# Binding an exposed strand of KdpD

The target is the osmosensitive K+ channel histidine kinase KdpD from Paenibacillus, possibly just one domain of it. The surface our 66-residue minibinder covers is an exposed β-strand with helices and loops beside it, a mixture of charged and hydrophobic side chains.

Target sequence: MPKSEHILVCLSYGPHGERLIRRGAELAAAAGSRLVVLSVVSDVEAAPGSAQEEWQRVWREAAAEAGAEFRAVPSAGRKAVDVIAHTAMIERMTQIVVGQPVPTRWEERFHGSFVDALLRRIGQTDLHVVAVQRLDEELERTHERGVRVAVAARDGGYVIQRTLDKNGCSGVFFRSRDTEFEHGLLKLKDGSSRSRAFKVRHGAVVDPEFPAFWRSRS

Starting binder: MELEIDIVIRRYPLSPTISRYRVHVTVEDDEGNVDEYEREYSADEDNEEDRRAFRRWIERIFDRYV

The two are predicted to dock like this:
């Protein structure tokens, strides 16, 4: 019989968290299994109205949909690895799921010191490291990490809006690093599952081919 | 193109300073293609060269997709 599992999903900043929660839910599918989603929050990042507060809401909803407990725990001067290891010990977790961006040639390679620190502290708990790699180095260098958006018709054109609803999600928006405006690239799949990118300025899709593309998706 | 990479590390203590590791790596692209890699080895928990060898193996996998 499959063994019940007690899964701890540890979230970092940004849109990667929903992937981690989904991975944890898959691991916790056996009867009697438990899923806990942990976010370790610094006091600075927890400010009201912050991006961190907004991601806490998104993750809390995703955790609820997965049948998971959600915990936001202040770091209180501790390193994240210590909070995670302590939680796993107290809750008798059998597996830990963490995220890591894949290093580029400009960053340190695989973040082995964090993984090593966890492995030494968590005993026999299994560790899952989930990473997402963007293959376009130019996109990574020039744009922020992509976020889910919906496309809405407005004033004879199309605008993007952030969304939590997967049924309302149209694509992924990569905001340009070099401006304070909502400029960047909107990446969508066509009806054949191929991806295509469209320029966005001031939150509006400005590519003249986009209307035809958008209509062809239905 | 976007890749999702899942590295599963299972550690089995053999002695106070030596552990056996089983590492399974799955790489999935956004078209659903999947590659898998697996390594099993024993390592001294205090030996920096063993940790470095593991990291290099992981990085070689990442490099296949650059």
């Amino acid at each position: 019989m499959p063994k019940s599992e007690h899964i701890l999903v540890c979230l970092s900043y940004g849109p990667h968290g929903e992937r981690l929660i989904r991975r944890g839910a898959e691991l916790a599918a056996a009867a009697g299994s438990r899923l806990v989603v942990l976010s370790v929050v610094s006091d600075v990042e927890a400010a009201p109205g912050s991006a961190q507060e907004e991601w806490q809401r998104v993750w809390r909803e995703a955790a609820a949909e997965a049948g998971a407990e959600f915990r936001a725990v202040p770091s209180a001067g501790r390193k994240a690895v210590d909070v995670i290891a302590h939680t796993a010990m107290i809750e008798r977790m059998t597996q830990i799921v963490v995220g890591q961006p894949v290093p580029t040639r400009w960053e340190e390679r695989f973040h082995g010191s964090f993984v090593d620190a966890l492995l030494r502290r968590i005993g026999q708990t299994d560790l899952h490291v989930v990473a997402v790699q963007r293959l376009d180095e130019e996109l990574e260098r020039t744009h922020e990490r992509g976020v889910r958006v919906a496309v809405a018709a407005r004033d004879g054109g199309y605008v993007i809006q952030r969304t939590l609803d997967k049924n309302g999600c149209s694509g992924v928006f990569f905001r340009s690093r070099d401006t304070e405006f909502e400029h960047g690239l909107l990446k969508l799949k066509d009806g054949s599952s191929r991806s295509r990118a469209f320029k966005v300025r001031h939150g509006a899709v400005v590519d003249p081919e986009f209307p035809a593309f958008w209509r062809s998706r239905s | 193109m976007e890749l999702e990479i899942d590295i599963v590390i299972r550690r089995y203590p053999l002695s106070p300073t030596i552990s056996r590791y089983r590492v399974h790596v799955t790489v999935e692209d956004d078209e659903g293609n999947v590659d898998e890699y697996e390594r099993e080895y024993s390592a001294d928990e205090d030996n920096e060269e063993d940790r470095r060898a593991f990291r290099r193996w992981i990085e070689r996998i990442f490099d296949r997709y650059v």

All structures and binding outcomes here are computed from models of the complex, not measured.

The binder's first strand pairs, backbone to backbone, with the target's Leu127, Val129, Ala131 and Gln133, while its helix lies near the target's Phe110 and Asp116. Each variant is built on, and compared with, the template: the best design so far. Changed residues are always the binder's.

## Arg55 to Leu

Problem: Arg55, in the binder's helix, rests against target Phe110 and forms a salt bridge with Asp116. Suppose we make it Leu. What happens to binding?

Solution: Predicted binding stays about the same, and we keep the template. Leu55 contacts target Gly112, and binder Phe54 gains target Leu119. New packing may offset the lost bridge.

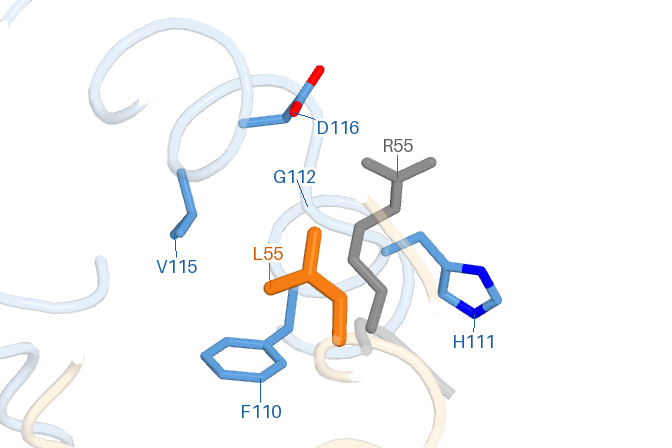
Arg55 to Leu near target Phe110, Gly112 and Asp116, with the old side chain gray, the new one orange and target residues blue. These views use one predicted model apiece and draw its polar contacts as dashes; the text goes by what most predictions agree on, which may be fewer bonds.

## Asp6 to His

Problem: Asp6, on the pairing strand, forms a salt bridge with target Arg23. Characterise the outcome of changing it to His.

Solution: Improved binding is predicted, and this becomes the template. His6 hydrogen-bonds to target Arg23 and lies against it and Val130. The ring probably helps by keeping a polar link while covering more surface.

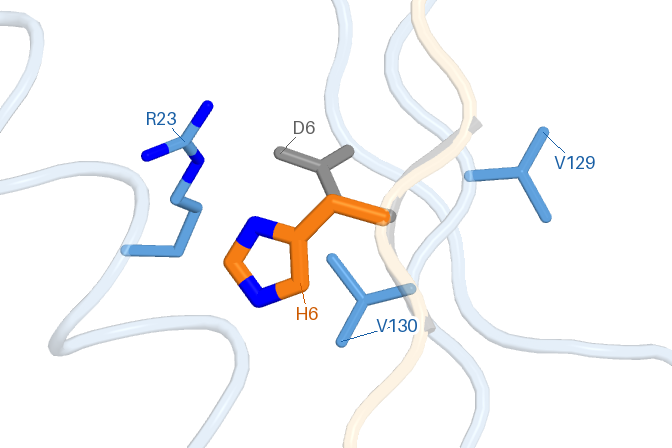
Asp6 to His beside target Arg23, Val129 and Val130.

## Glu4 to Asp, Val8 to Tyr

Problem: Glu4 lies along target Arg19 and pairs with its charge; Val8 contacts target His128. Would Asp4 and Tyr8 be a step backward?

Solution: Yes, predicted binding worsens greatly. Asp4 keeps the bridge without the packing, and Tyr8 still meets His128. Asp may be too short or Tyr too bulky; we cannot separate them.

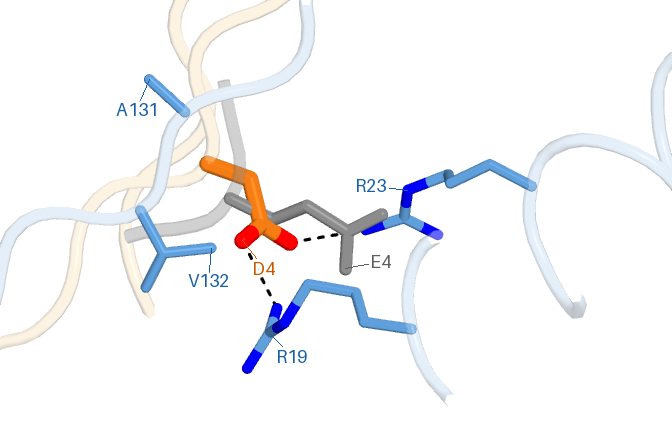
Glu4 to Asp near target Arg19, Arg23 and Val132.

## Glu4 to Tyr, Ile9 to Val, Arg51 to Asn

Problem: Glu4 bridges to target Arg19, and Ile9 contacts target Leu119 and Leu127. Arg51 touches target Asp116 but sits near the like-charged Arg120. What happens with Tyr4, Val9 and Asn51?

Solution: Modelled binding decreases sharply. Tyr4 meets target Arg19 and Val132 but cannot form a salt bridge, Val9 no longer packs against Leu127, and Asn51 has no lasting partner. Lost charge pairing and thinner packing could both contribute.

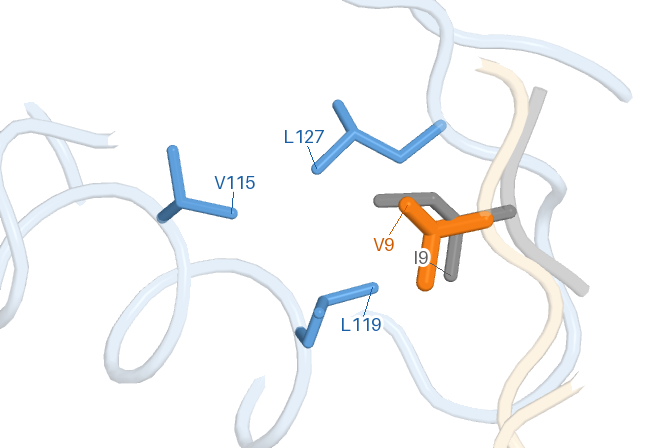
Ile9 to Val near target Val115, Leu119 and Leu127.

## Glu2 to Ile, Ile9 to Phe

Problem: Glu2 bridges to target Arg19 and touches Val132, while Ile9 sits against target Leu119 and Leu127. Characterise the outcome of Ile2 with Phe9.

Solution: Predicted binding improves, and both changes enter the template. Ile2 only grazes the target, whereas Phe9 keeps the leucines and also reaches target Val115. Binder Tyr21, Tyr41 and Glu45 gain target Leu119, Asp116 and Arg120, respectively. Fuller hydrophobic packing is a plausible reason, though Phe9 is not tested alone.

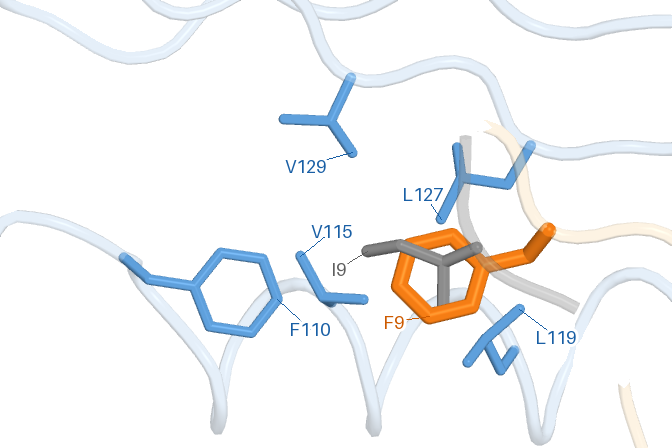
Ile9 to Phe among target Phe110, Val115, Leu119, Leu127 and Val129.

## Glu4 to Lys, Glu28 to Asp

Problem: Glu4 bridges to target Arg19 and Arg23 and touches Val130. Glu28, on the binder's second strand, also bridges to Arg23. Would Lys4 and Asp28 set us back?

Solution: Yes, a long way in the prediction. Lys4 puts a positive charge beside Arg19, Asp28 loses Arg23, and the binder shifts, its helix giving up contacts with target Arg109 and Phe110. These arginines appear to want acids that can reach them.

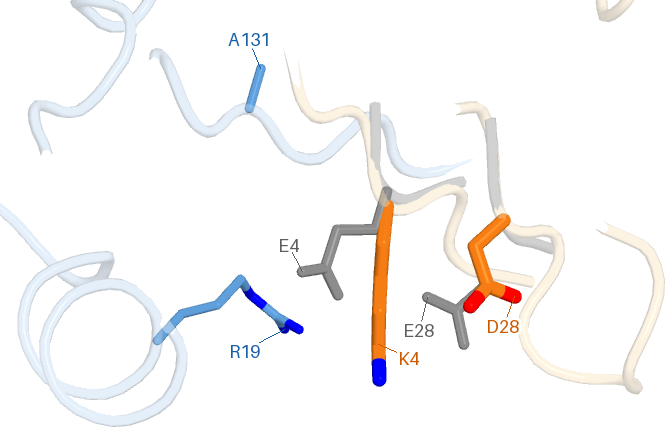
Glu4 to Lys and Glu28 to Asp, with target Arg19 and Ala131.

## Glu40 to Thr

Problem: Glu40, on the binder's third strand, has no stable contact with the target. What happens if it becomes Thr?

Solution: Computed binding decreases. Thr40 has no partner either, yet binder Arg55 and Asp63 lose their bridges to target Asp116 and Arg109. Any effect seems indirect.

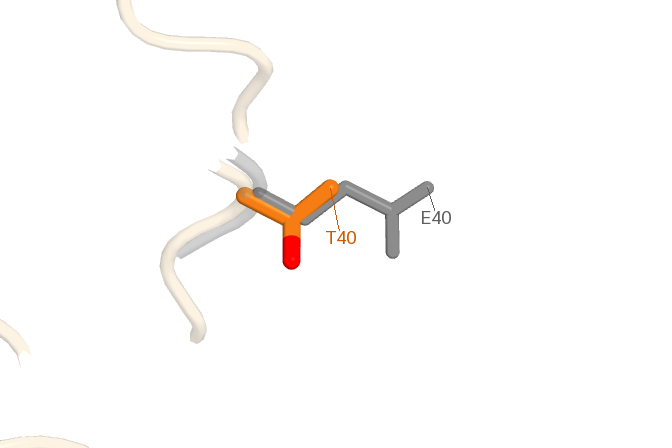
Glu40 to Thr, with no target residue near enough to draw.

## Thr17 to Ser

Problem: Thr17 sits in a binder loop, without a regular target partner. Characterise the outcome of Ser here.

Solution: Impaired binding is predicted. Ser17 also stays clear of the target. Binder Arg55 loses target Asp116 and binder Phe62 gains target Pro103, but the contacts offer no clear explanation.

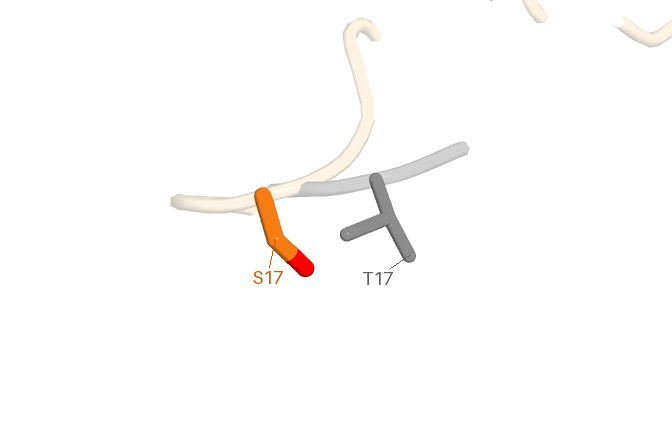
Thr17 to Ser, with no target residue in drawing range.

## Asn33 to Asp, Glu36 to Asp, Glu40 to Thr

Problem: None of these third-strand residues holds on to the target. Would Asp33, Asp36 and Thr40 be a step backward?

Solution: Yes, modelled binding worsens. The new residues find no lasting partners, the binder moves, and its helix loses links to target Arg109 and Asp116. Thr40 is unfavorable by itself, so we cannot assign blame to the aspartates.

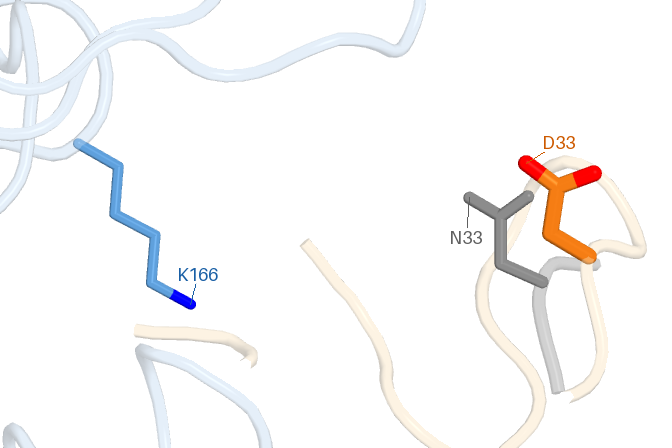
Asn33 to Asp, with target Lys166.

## Ile2 to Glu, Asp35 to Glu, Arg39 to Tyr

Problem: Ile2 brushes target Arg19, Val132 and Gln133; Asp35 and Arg39 make no consistent target contact. What happens with Glu2, Glu35 and Tyr39?

Solution: Predicted binding increases, and all three join the template. The restored Glu2 bridges to target Arg19 and Arg134 and lies against Val132, while Glu35 and Tyr39 remain unengaged. Binder Arg51 gains a bridge to target Asp116, though binder Tyr41 and Glu45 lose their polar links. An acid between arginines is an appealing explanation, but the credit belongs to the set.

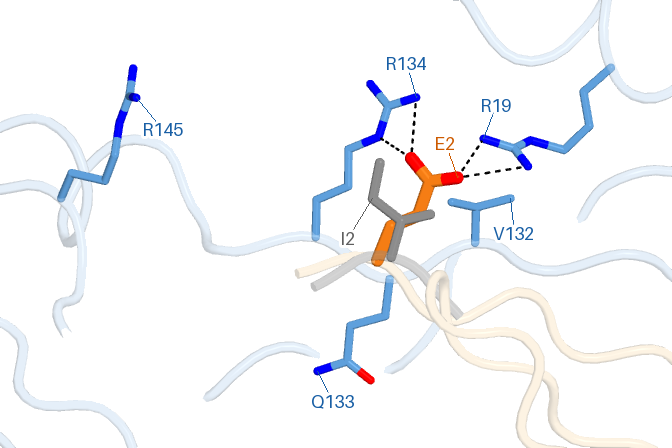
Ile2 to Glu near target Arg19, Val132, Gln133 and Arg134.

## Glu4 to Asp, Arg11 to Ala, Arg64 to Val

Problem: Glu4 engages target Arg19, Arg23 and Val130. Arg11 skims target Leu119, Gly123 and Gln124, and Arg64 skims Ser193. Characterise the outcome of Asp4, Ala11 and Val64.

Solution: We get weaker predicted binding. Asp4 retains only Arg19, Ala11 makes glancing contact, and Val64 is unpartnered. The binder shifts and its His6 loses target His128. Asp's shorter reach is again a suspect, although not isolated.

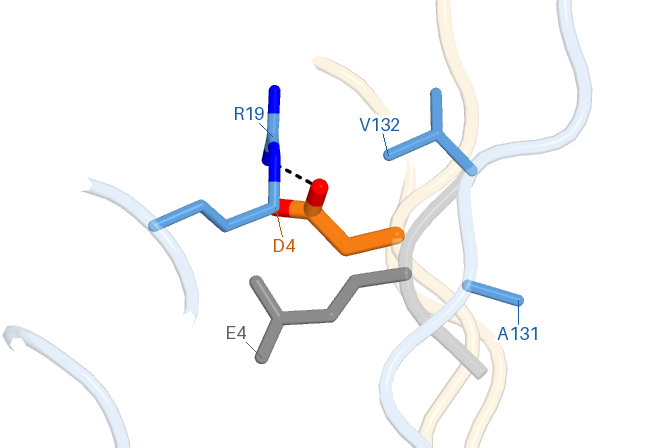
Glu4 to Asp near target Arg19, Ala131 and Val132.

## Met1 to Trp, Tyr21 to Lys, Asp63 to Gln

Problem: Met1 lightly touches target Gln133 through Leu135, Tyr21 rests on target Leu119, and Asp63 grazes target Ser195. Would Trp1, Lys21 and Gln63 set us back?

Solution: Yes, computed binding is much worse. Trp1 gains target Leu139, Lys187 and Ala197, but Lys21 scarcely reaches Leu119 and Gln63 has no partner. The binder repositions, and its Arg51 and Arg55 both lose target Asp116. Gains at the tip apparently fail to repay losses elsewhere.

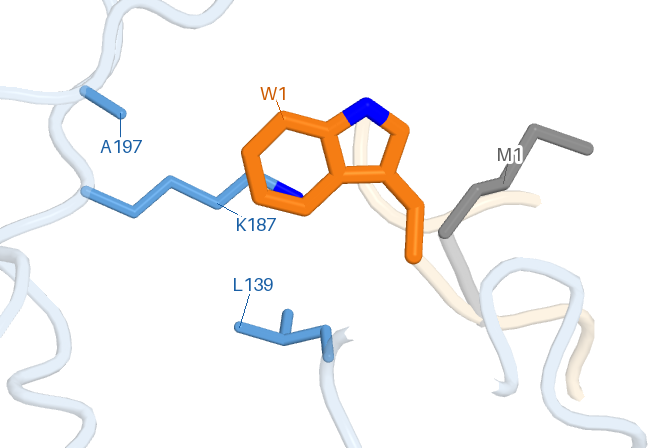
Met1 to Trp near target Leu139, Lys187 and Ala197.

## Glu59 to Arg

Problem: Glu59, in the binder's helix, has no settled target contact. What happens if we reverse its charge with Arg?

Solution: Predicted binding roughly stays put, as does the template. Arg59 just brushes target Thr104 and Glu107, and binder Ile7 and Phe9 gain target Trp106. Binder Arg55 loses target Asp116, again suggesting that this bridge is dispensable.

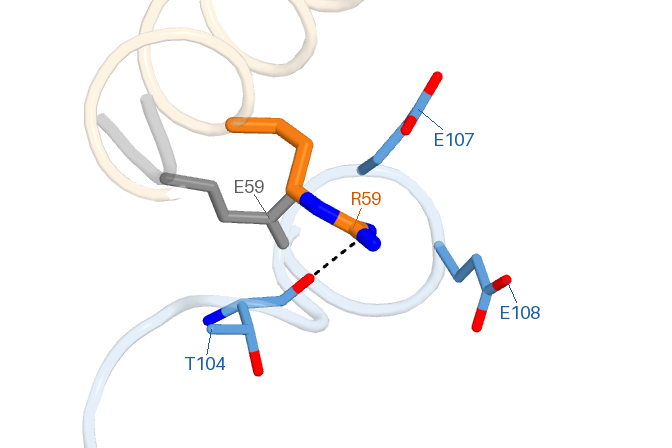
Glu59 to Arg near target Thr104, Glu107 and Glu108.

## Glu2 to Tyr, Ile7 to Met, Tyr41 to Trp

Problem: Glu2 bridges to target Arg19 and Arg134, Ile7 pairs with target Val129 through its backbone, and Tyr41 skims target Asp116 and Leu119. Characterise the outcome of Tyr2, Met7 and Trp41.

Solution: Modelled binding is severely impaired. Tyr2 touches the arginines without pairing charges, Met7 adds packing with target Phe110 and Val129, and Trp41 loses touch as the binder shifts. The missing acid may matter, but an earlier template manages with Ile2, so the other changes are suspects too.

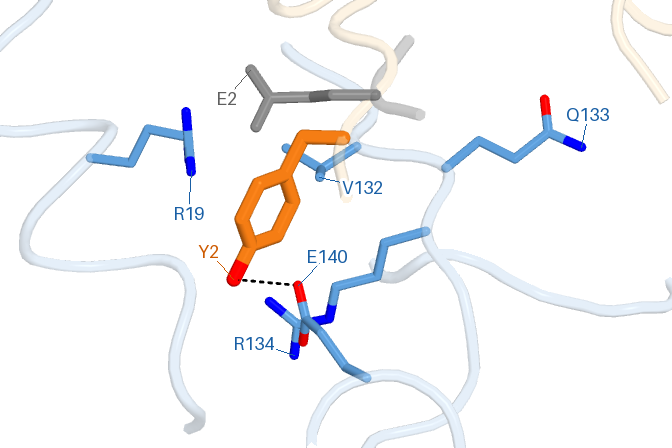
Glu2 to Tyr near target Arg19, Val132 and Arg134.

## Phe9 to Met, Arg55 to Pro

Problem: Phe9 contacts target Val115, Leu119 and Leu127, and Arg55 bridges to target Asp116. Would Met9 and Pro55 be a step backward?

Solution: Yes, expected binding worsens. Met9 keeps its backbone bond but packs only against Leu119. Pro55 meets target Trp106, Glu107 and Phe110 in an altered pose. Reduced packing may cost something, as may proline's tendency to disrupt helices.

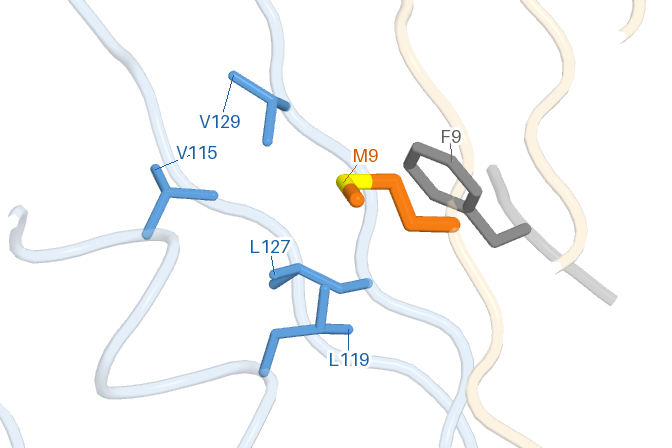
Phe9 to Met near target Val115, Leu119, Leu127 and Val129.

## Ile7 to Tyr, Phe9 to Met, Arg55 to Thr

Problem: Ile7 pairs with target Val129, Phe9 covers target Val115, Leu119 and Leu127, and Arg55 bridges to target Asp116. What happens with Tyr7, Met9 and Thr55?

Solution: Predicted binding decreases. Tyr7 hydrogen-bonds to target Arg109 and Thr55 meets target Trp106 and Glu107. Met9 touches target Phe110 and Leu119 but again gives up packing with Val115 and Leu127. That recurring loss suggests, without proving, that Met suits this patch less well.

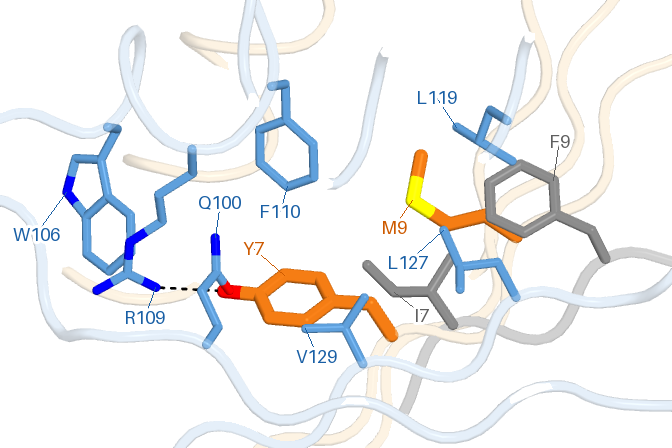
Phe9 to Met and Ile7 to Tyr near target Arg109, Phe110, Leu119 and Val129.

## His6 to Asp, Phe9 to Ile, Tyr65 to Met

Problem: His6 lies against target Arg23, His128 and Val130, hydrogen-bonding to His128. Phe9 spans target Val115, Leu119 and Leu127, while Tyr65 has no regular partner. Characterise the outcome of Asp6, Ile9 and Met65.

Solution: Greatly impaired binding is predicted. Asp6 offers only a bridge to Arg23, Ile9 loses Val115, Met65 grazes target Gln133, and the binder shifts. Undoing two earlier changes probably contributes, since both remove packing.

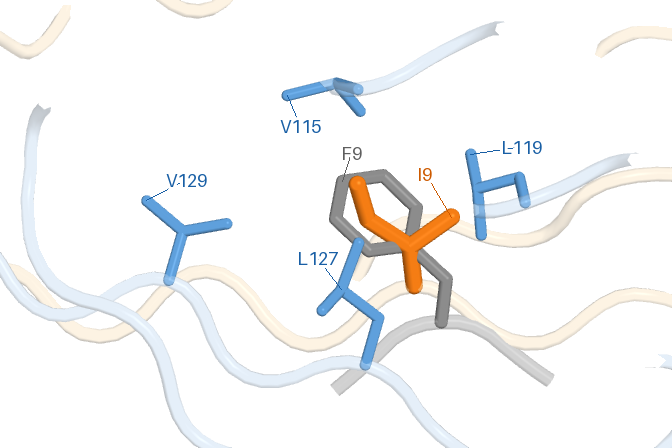
Phe9 to Ile near target Val115, Leu119, Leu127 and Val129.

## What this target wants

The best design is the template that emerges from Ile2 to Glu, Asp35 to Glu and Arg39 to Tyr. It differs from the start by His6, Phe9, Glu35 and Tyr39, and is predicted to bind far better, with a confidently modelled interface.

Final binder: MELEIHIVFRRYPLSPTISRYRVHVTVEDDEGNVEEYEYEYSADEDNEEDRRAFRRWIERIFDRYV

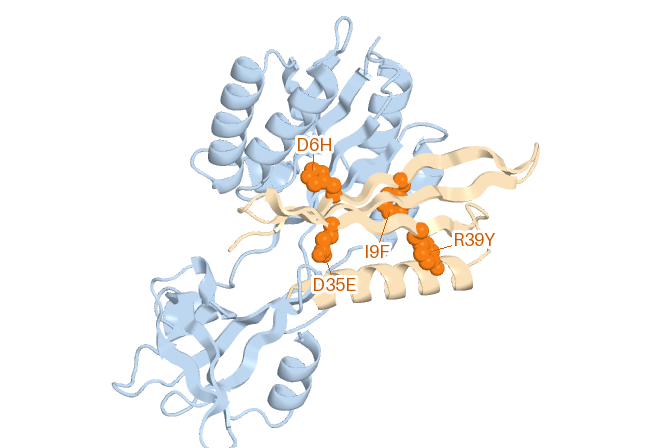
The final complex, target pale blue and binder pale orange, with side chains that differ from the start as orange spheres.

The predictions favor a binder strand whose backbone, at positions 3, 5, 7 and 9, pairs with target Gln133, Ala131, Val129 and Leu127. Along it they favor long acids at 2 and 4 for target Arg19, Arg23 and Arg134; His at 6 against target Arg23, His128 and Val130; and Phe at 9 over target Val115, Leu119 and Leu127. Only His6 has its benefit shown in isolation.

The best model also keeps binder Val8 on target His128, Arg10 paired with target Asp126, Tyr21 on target Leu119, and the hydrophobic Ile58 and Phe62 on target Phe110. Binder Arg51 and Arg55 bridge to target Asp116, though an earlier template tolerates Leu55.

The predictions argue against shortening, neutralising or reversing the acid at 4, and against side chains smaller than Phe at 9, although these changes always come with others. They also discourage treating noncontacting positions as free: Ser17 and Thr40 each lower predicted binding without any lasting contact of their own.